# Substitutions in a minibinder against a cupin barrel protein

The target was the Cupin 2 conserved barrel domain-containing protein from Pseudomonadota.

Target sequence: MSDDWSEKLSKMKEERLTGWNKQKPAFTFAKSREFGSGLRKASLYADLGLADATDGQFHGEIIKIKNDAHTPQGTNGMHRHEYDFQFNYVLAGEIGFVIEGINDNPGDEKLVFRAGDTYFLSSRVQYNETHLSEDFSVLQVYAPAKASTEQLTPENM

Starting minibinder sequence: EDYLRFAGQFTAKRLLDMLSLVMDYKQRKAGDDTPYDERNVTLDDIRALFESQGYDLDDAQAAEIKRRLDAELAR

Predicted structure:
Amino acid sequence: MSDDWSEKLSKMKEERLTGWNKQKPAFTFAKSREFGSGLRKASLYADLGLADATDGQFHGEIIKIKNDAHTPQGTNGMHRHEYDFQFNYVLAGEIGFVIEGINDNPGDEKLVFRAGDTYFLSSRVQYNETHLSEDFSVLQVYAPAKASTEQLTPENM
Amino acid sequence: EDYLRFAGQFTAKRLLDMLSLVMDYKQRKAGDDTPYDERNVTLDDIRALFESQGYDLDDAQAAEIKRRLDAELAR
């Protein structure tokens, strides 16, 4: 029996330990979900435990609109340039976008996303959120967790 | 004045697209599924768009924006 197998197994163990990069399981349940304040005054946020579970590699949260929010829902201009990754799954209501053409298409992109829809807009794509419905809610996952926190300040309101 | 800097970030065509989405949404909320007619932009429509973006325009301010959009539509 050659030492190739022993060396391969040892390397696989090391790669598993370093490749997992201090990640652990995390669970949150809708029945006990708690919403609190965050970046935007008009929104509430529920942490899903991803930042802790992944040692800051990812952050996950549910965002919804405050019941008594009368403030406008748009992003007040083009931005959102500070993430390596941000993925959104719409849970309720709808959100509208005017975005920069992505595929050499010179026309404006008008998009509305509703419950069940997803969107991923890289930091280089310029967009404006035109409206959010009063019942709007979204699952948002982004990376890295720390850099995203520093970029989503109350100033965007 | 802050509304002018906001509007200056966009071409007139992009402003029309934003307005169309906002007005389509408002119409659907009121039970009207017909597409918004971008050729017939009113001052109230313009105020609705800017309200959605955090700006509360008076008639003179909305008229200034309307002149810009009408010029684009005339091309």

None of these binders was made or assayed, so all structures and binding effects are computed predictions.

## L21M

The first variant put methionine in place of L21, which lay in the binder's second helix against target residues K110 and T130. In the model, L21M appeared to have essentially no effect on binding. Methionine kept both contacts and also reached the target's G96, F97 and H131, suggesting that covering more surface here was not enough to help. The starting sequence remained the working design, which changed only when a variant improved on it.

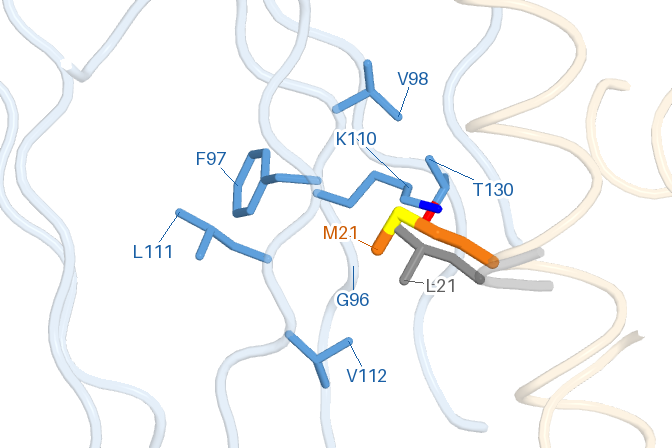
L21M, with the old side chain in gray, the new one in orange, and target residues including G96, F97, K110 and T130 in blue. These views use one predicted model apiece and draw its polar contacts as dashes; the text follows the consensus of the predictions, so the two can differ.

## Y55W

Y55, in a binder loop, only grazed the target's N76 before it was replaced by tryptophan. The change decreased the binder's predicted affinity, and no reliable bound arrangement emerged. The larger ring may have been hard to accommodate, though so faint a contact explains little.

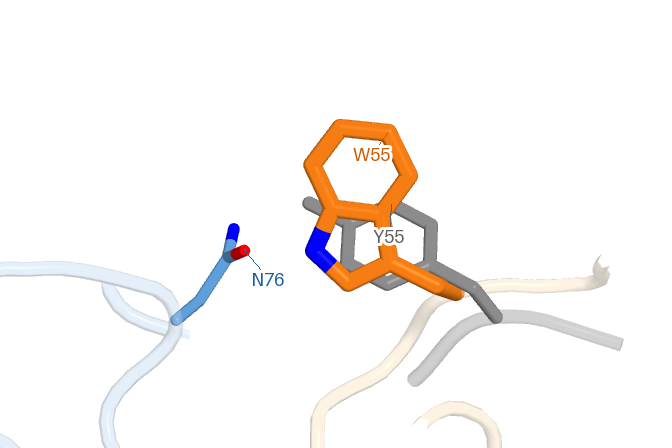
Y55W overlaid on the earlier design's pose, beside target N76.

## K29E

K29, in the binder's second helix, formed a salt bridge with target E134, and glutamate reversed its charge. The K29E variant showed far poorer predicted binding and could not be placed with confidence. An attraction had probably become a repulsion between two carboxylates.

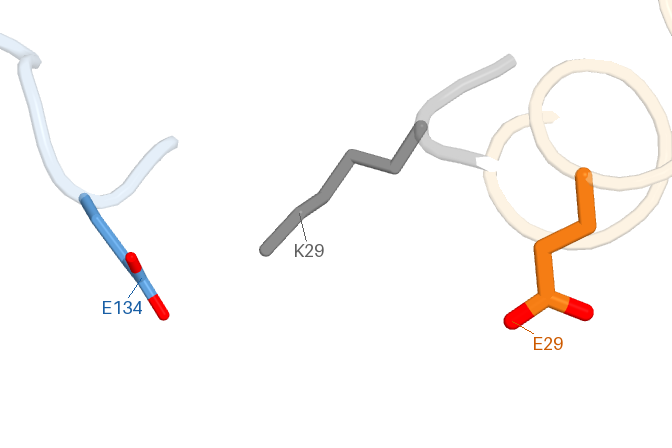
K29E overlaid on the earlier pose, beside target E134.

## Y25M and R28D

Two second-helix residues changed together. Y25, which lay against the target's E94, H131 and S133, became methionine. R28, which paired with target E94 near the like-charged R114, became aspartate. According to the prediction, the pair made the binder much worse at holding the target, with no dependable binding mode. Losing the aromatic ring or bringing an acid toward E94 could each have been responsible.

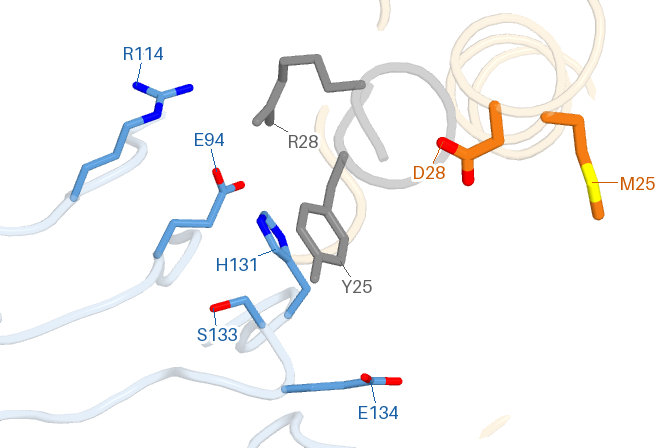
Y25M and R28D overlaid on the earlier pose, with target E94, R114, H131 and S133.

## K13L

Leucine replaced K13, a second-helix residue that just brushed target D108. When K13L was modeled, the complex was strongly destabilized and its geometry became uncertain. The slight contact does not account for this, although lysine may have offered longer-range attraction to the acidic target surface around D108.

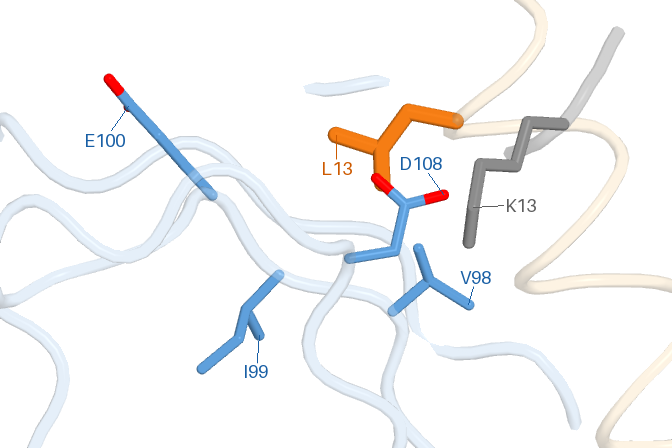
K13L overlaid on the earlier pose, with target V98, E100 and D108.

## R28P and Q53L

This variant put proline at binder R28, the partner of target E94, and leucine at Q53 in the third helix. Q53 had rested on the target's G74 and hydrogen-bonded to its N128 and the backbone of its T130. The resulting binder was expected to bind far less avidly than the working design, and its placement was unresolved. Proline tends to disrupt helices and a leucine side chain cannot form hydrogen bonds, so either could have done the damage.

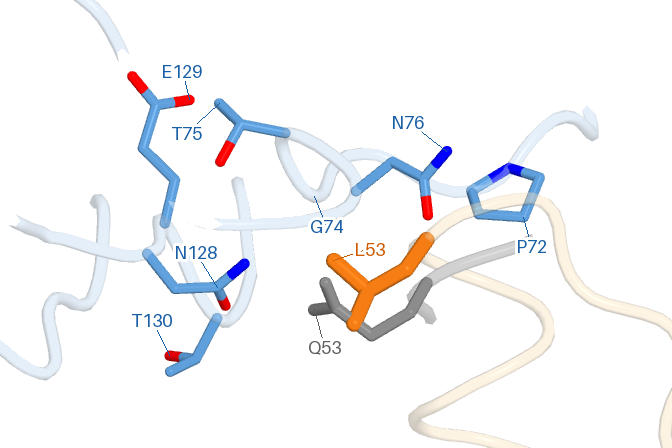
Q53L overlaid on the earlier pose, with target G74, N128 and T130.

## K13E and R14Y

In the second helix, glutamate replaced K13, at the edge of target D108, and tyrosine replaced R14, which lay against D108 in a salt bridge. Together they appeared to impair modeled binding severely, leaving no trustworthy complex. Removing both positive charges and adding a negative one probably suited this acidic patch poorly, but their separate effects were unknown.

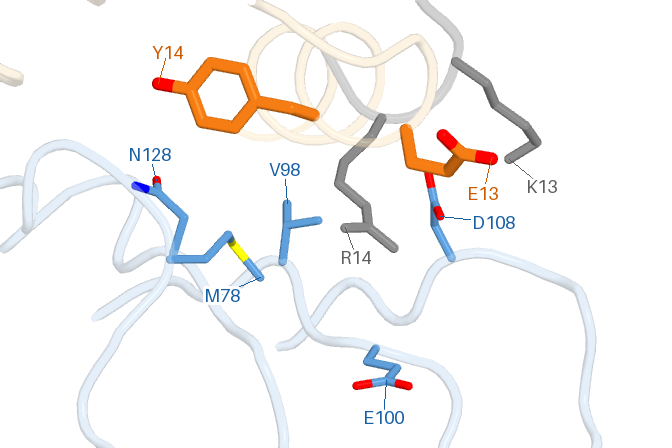
K13E and R14Y overlaid on the earlier pose, with target E100, D108 and N128.

## F10Y and R28Q

Binder loop residue F10, which touched target M78 and N128, became tyrosine, while R28, paired with target E94, became glutamine. This variant showed much poorer computed binding and no well-defined position on the target. Neutral glutamine could not have kept the salt bridge, though tyrosine's added hydroxyl may also have mattered.

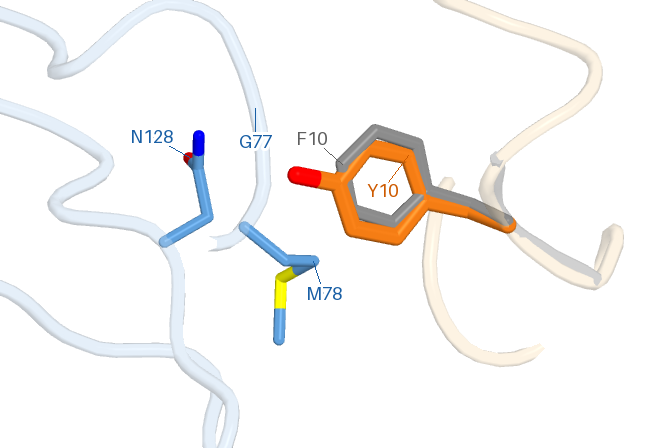
F10Y overlaid on the earlier pose, with target G77, M78 and N128.

## R14Q and L21F

Glutamine replaced binder R14, the partner of target D108, and phenylalanine replaced L21, which met target K110 and T130. The prediction had this binder holding the target far less well, without a reliable arrangement. Both the lost charge and the added bulk were plausible causes.

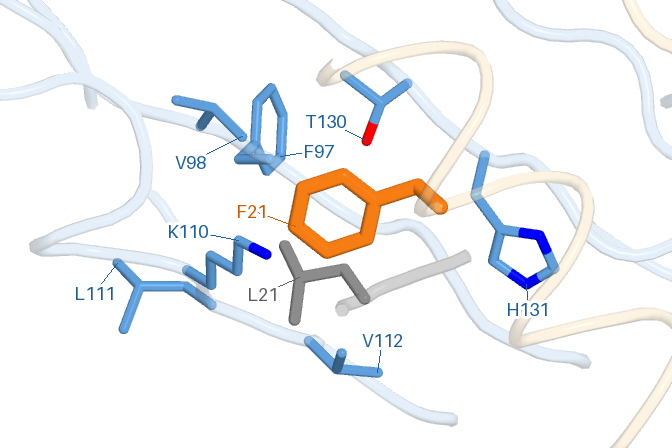
L21F with target residues including F97, K110, V112 and T130.

## D17N

D17, in the second helix, lay against target K110 and formed a salt bridge with it. Asparagine offered a similar shape without the charge. When D17N was modeled, the complex was stabilized. N17 still touched K110 despite losing the salt bridge, and binder R14 gained contact with target M78. One possible reason is that aspartate had also been near the target's D108, where repulsion could have outweighed the attraction to K110. D17N entered the working design.

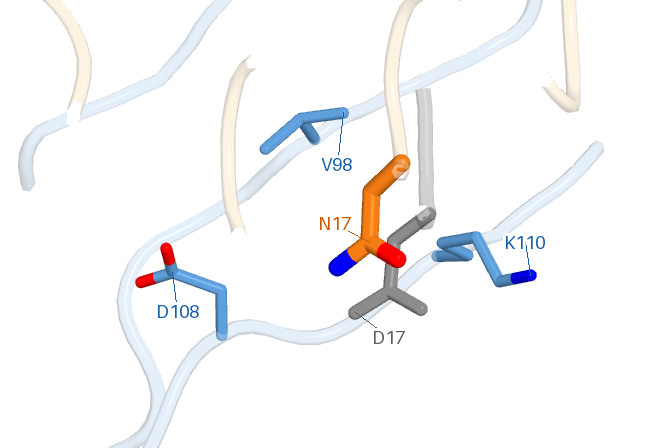
D17N with target V98, D108 and K110.

## S20D

One helical turn along, binder S20 made only glancing contact with target K110 and was changed to aspartate. The binder with S20D was expected to bind much less avidly than the working design, and no convincing complex formed in the model. The contacts did not explain why, but a nearby lysine was evidently no guarantee that an acid would fit.

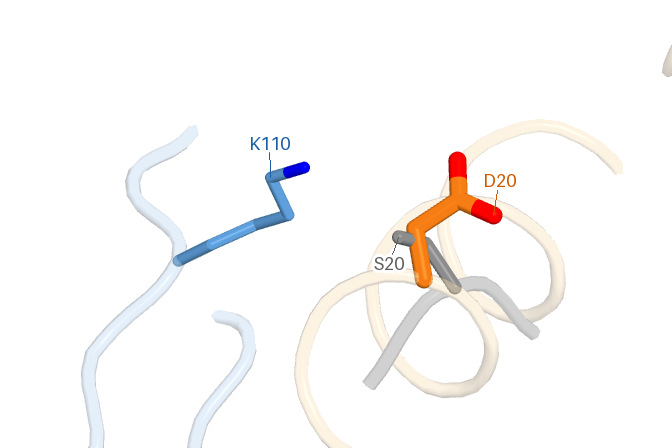
S20D overlaid on the earlier pose, beside target K110.

## F10L

In the working design, loop residue F10 rested on the target's G77, M78 and N128. Substituting the smaller leucine appeared to improve predicted binding. L10 retained only the N128 contact, and binder Q9 lost its hydrogen bond to the target's M78 backbone. Binder R14 left target M78 and Q126 and hydrogen-bonded to N128, while binder N17 and M18 gained contact with target V98. Removing the ring may have let the second helix settle more closely onto the target's strands. F10L was carried forward.

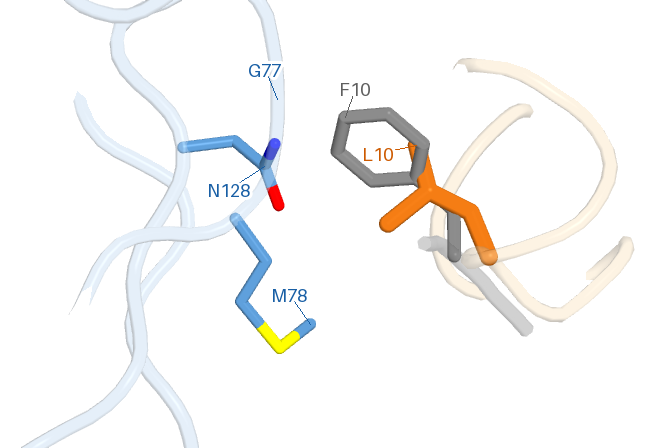
F10L with target G77, M78 and N128.

## L21F

Phenylalanine was now tried alone at binder L21, which touched target G96, K110 and T130. L21F appeared to impair binding in the model. The ring added contacts with the target's F97, L111, V112 and H131, but the salt bridge between binder E38 and target K110 disappeared. A rigid, bulky group may have disturbed the fit where flexible methionine had been tolerated.

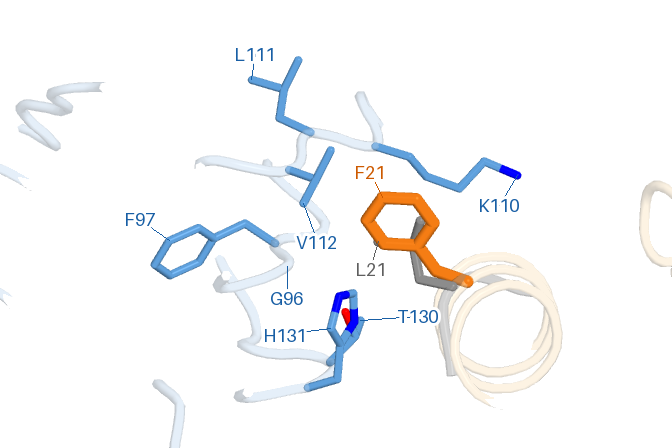
L21F with target residues including F97, K110, L111, V112 and H131.

## M18L and Y25T

In the second helix, leucine replaced M18, which lay across target V98, N128 and T130, and threonine replaced Y25, which covered target E94, H131 and S133. These changes sharply decreased computed affinity and left the binding mode uncertain. Branched leucine may have fitted less well than methionine, or threonine may have been too small to stand in for the ring.

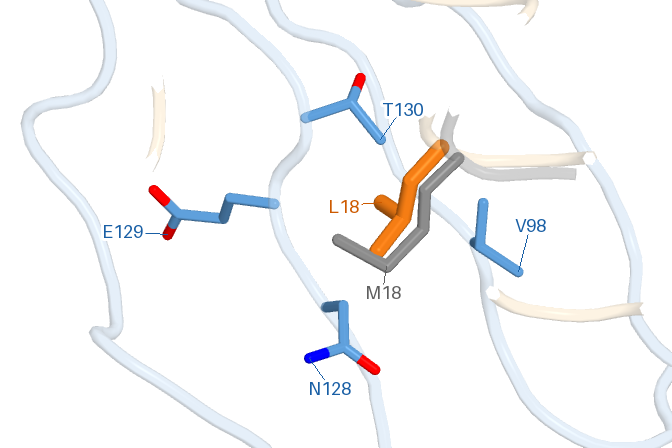
M18L overlaid on the earlier pose, with target V98, N128 and T130.

## E38D

Binder loop residue E38, salt-bridged to target K110, was shortened to aspartate. The E38D variant showed roughly unchanged predicted binding and was not kept. D38 had no lasting contact with the target, which suggested that this bridge contributed little and that its loss alone was unlikely to explain the L21F result.

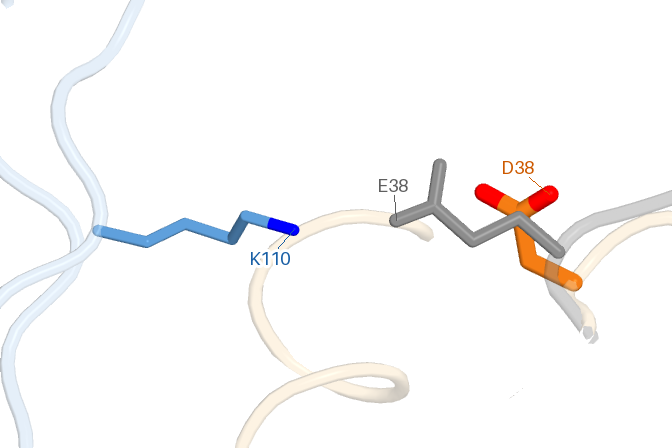
E38D beside target K110.

## R28M

Binder R28, paired with target E94 and close to target R114, was changed to the long but uncharged methionine. According to the prediction, R28M made the binder far worse at holding the target, with no secure placement. Every variant lacking this arginine had fared badly, and this single substitution suggested that its attraction to E94 outweighed any repulsion from R114.

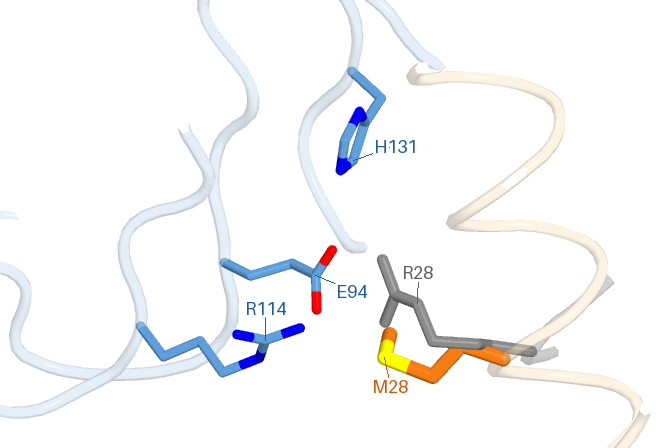
R28M overlaid on the earlier pose, with target E94, R114 and H131.

## L21V and L49F

Valine replaced binder L21, which contacted target G96, K110 and T130, and phenylalanine replaced L49, a third-helix residue with no persistent target contact. When the pair was modeled, the complex was stabilized. V21 kept K110 and T130, while F49 still made no regular contact. Binder Q53 shifted its hydrogen bond from the backbone of target E129 to that of T130, and binder S20 lost one to target K110. Valine may have allowed a closer fit, or phenylalanine may have adjusted the binder's internal packing. Neither could be credited alone, and both joined the working design.

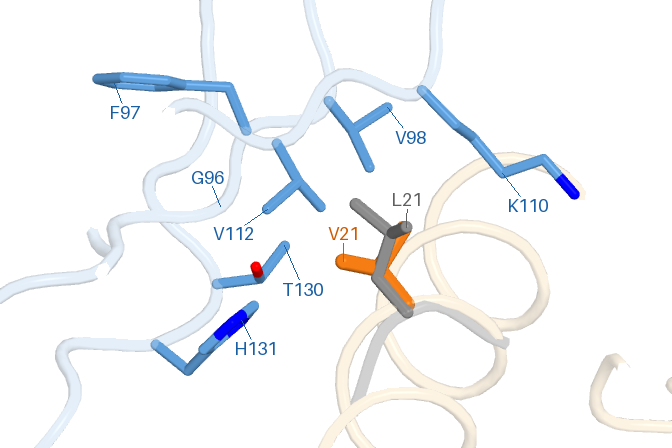
L21V with target residues including G96, K110 and T130.

## M18I

Isoleucine replaced binder M18, which sat against target V98, N128 and T130. The binder with M18I was expected to bind far less avidly than the working design. I18 touched the same residues, but binder Q53 lost its hydrogen bond to the target's T130 backbone, while binder S20 regained one to target K110. Branching close to the backbone may have shifted how the helix sat, although these modest changes only partly explained so large a loss.

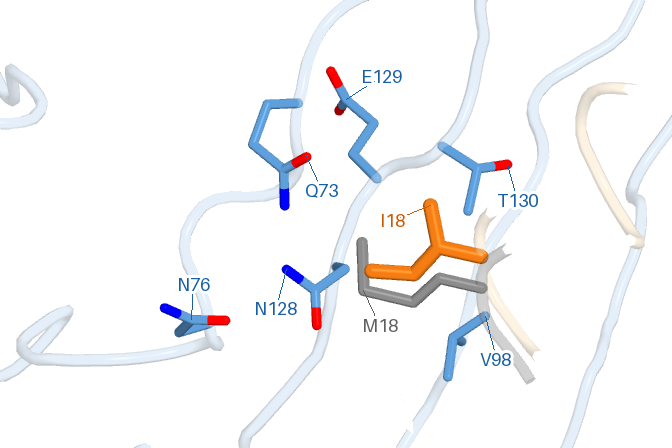
M18I with target residues including V98, N128 and T130.

## R14Y

Tyrosine was tried alone at binder R14, which by now lay against target V98 and D108, formed a salt bridge with D108 and hydrogen-bonded to N128. R14Y appeared to impair predicted binding greatly, and the binder could not be positioned reliably. Tyrosine probably could not reproduce arginine's combination of charge, reach and hydrogen bonding.

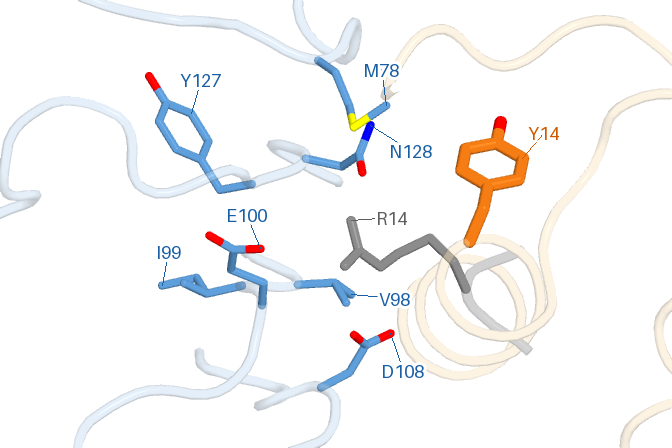
R14Y overlaid on the earlier pose, with target V98, D108 and N128.

## The final design and what the target favors

The best design carried F10L, D17N, L21V and L49F. It was predicted to bind far better than the starting sequence, with a confidently modeled interface.

Final sequence: EDYLRFAGQLTAKRLLNMLSVVMDYKQRKAGDDTPYDERNVTLDDIRAFFESQGYDLDDAQAAEIKRRLDAELAR

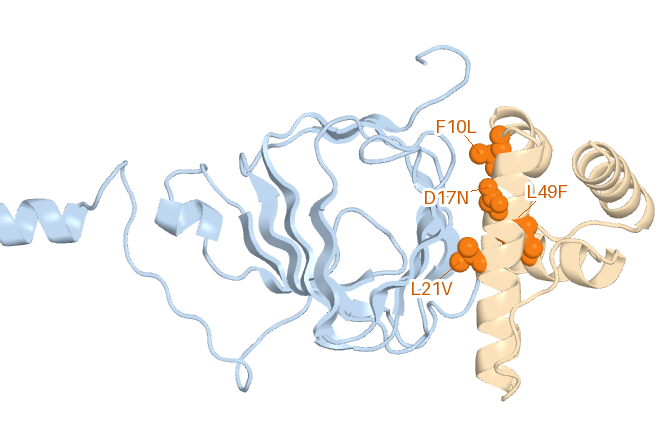
The final complex, with the target in pale blue, the binder in pale orange and the side chains that differ from the start as orange spheres.

The predictions favored a binder whose second helix lay along the target's strands. At its center, M18, V21 and V22 supplied nonpolar contact around target T130, with flexible methionine preferred at 18. The binder's aromatic Y25 covered target E94, H131 and S133, and its polar Q53 bonded to the T130 backbone, although neither was substituted alone.

Around that center, the predictions favored positive charges facing the target's acids: arginine at 14 for D108, arginine at 28 for E94, and lysines retained at 13 and 29. Acids facing target K110 were less useful, since neutral asparagine did better at 17, aspartate did badly at 20, and the bridge from E38 seemed dispensable. Leucine was preferred to phenylalanine at 10, and valine at 21 was favored in combination with phenylalanine at 49.

The changes to avoid, according to the models, were removing those positive charges, introducing a branched side chain at 18, and adding aromatic bulk at 21 or 55. Touching more of the target did not by itself improve predicted binding.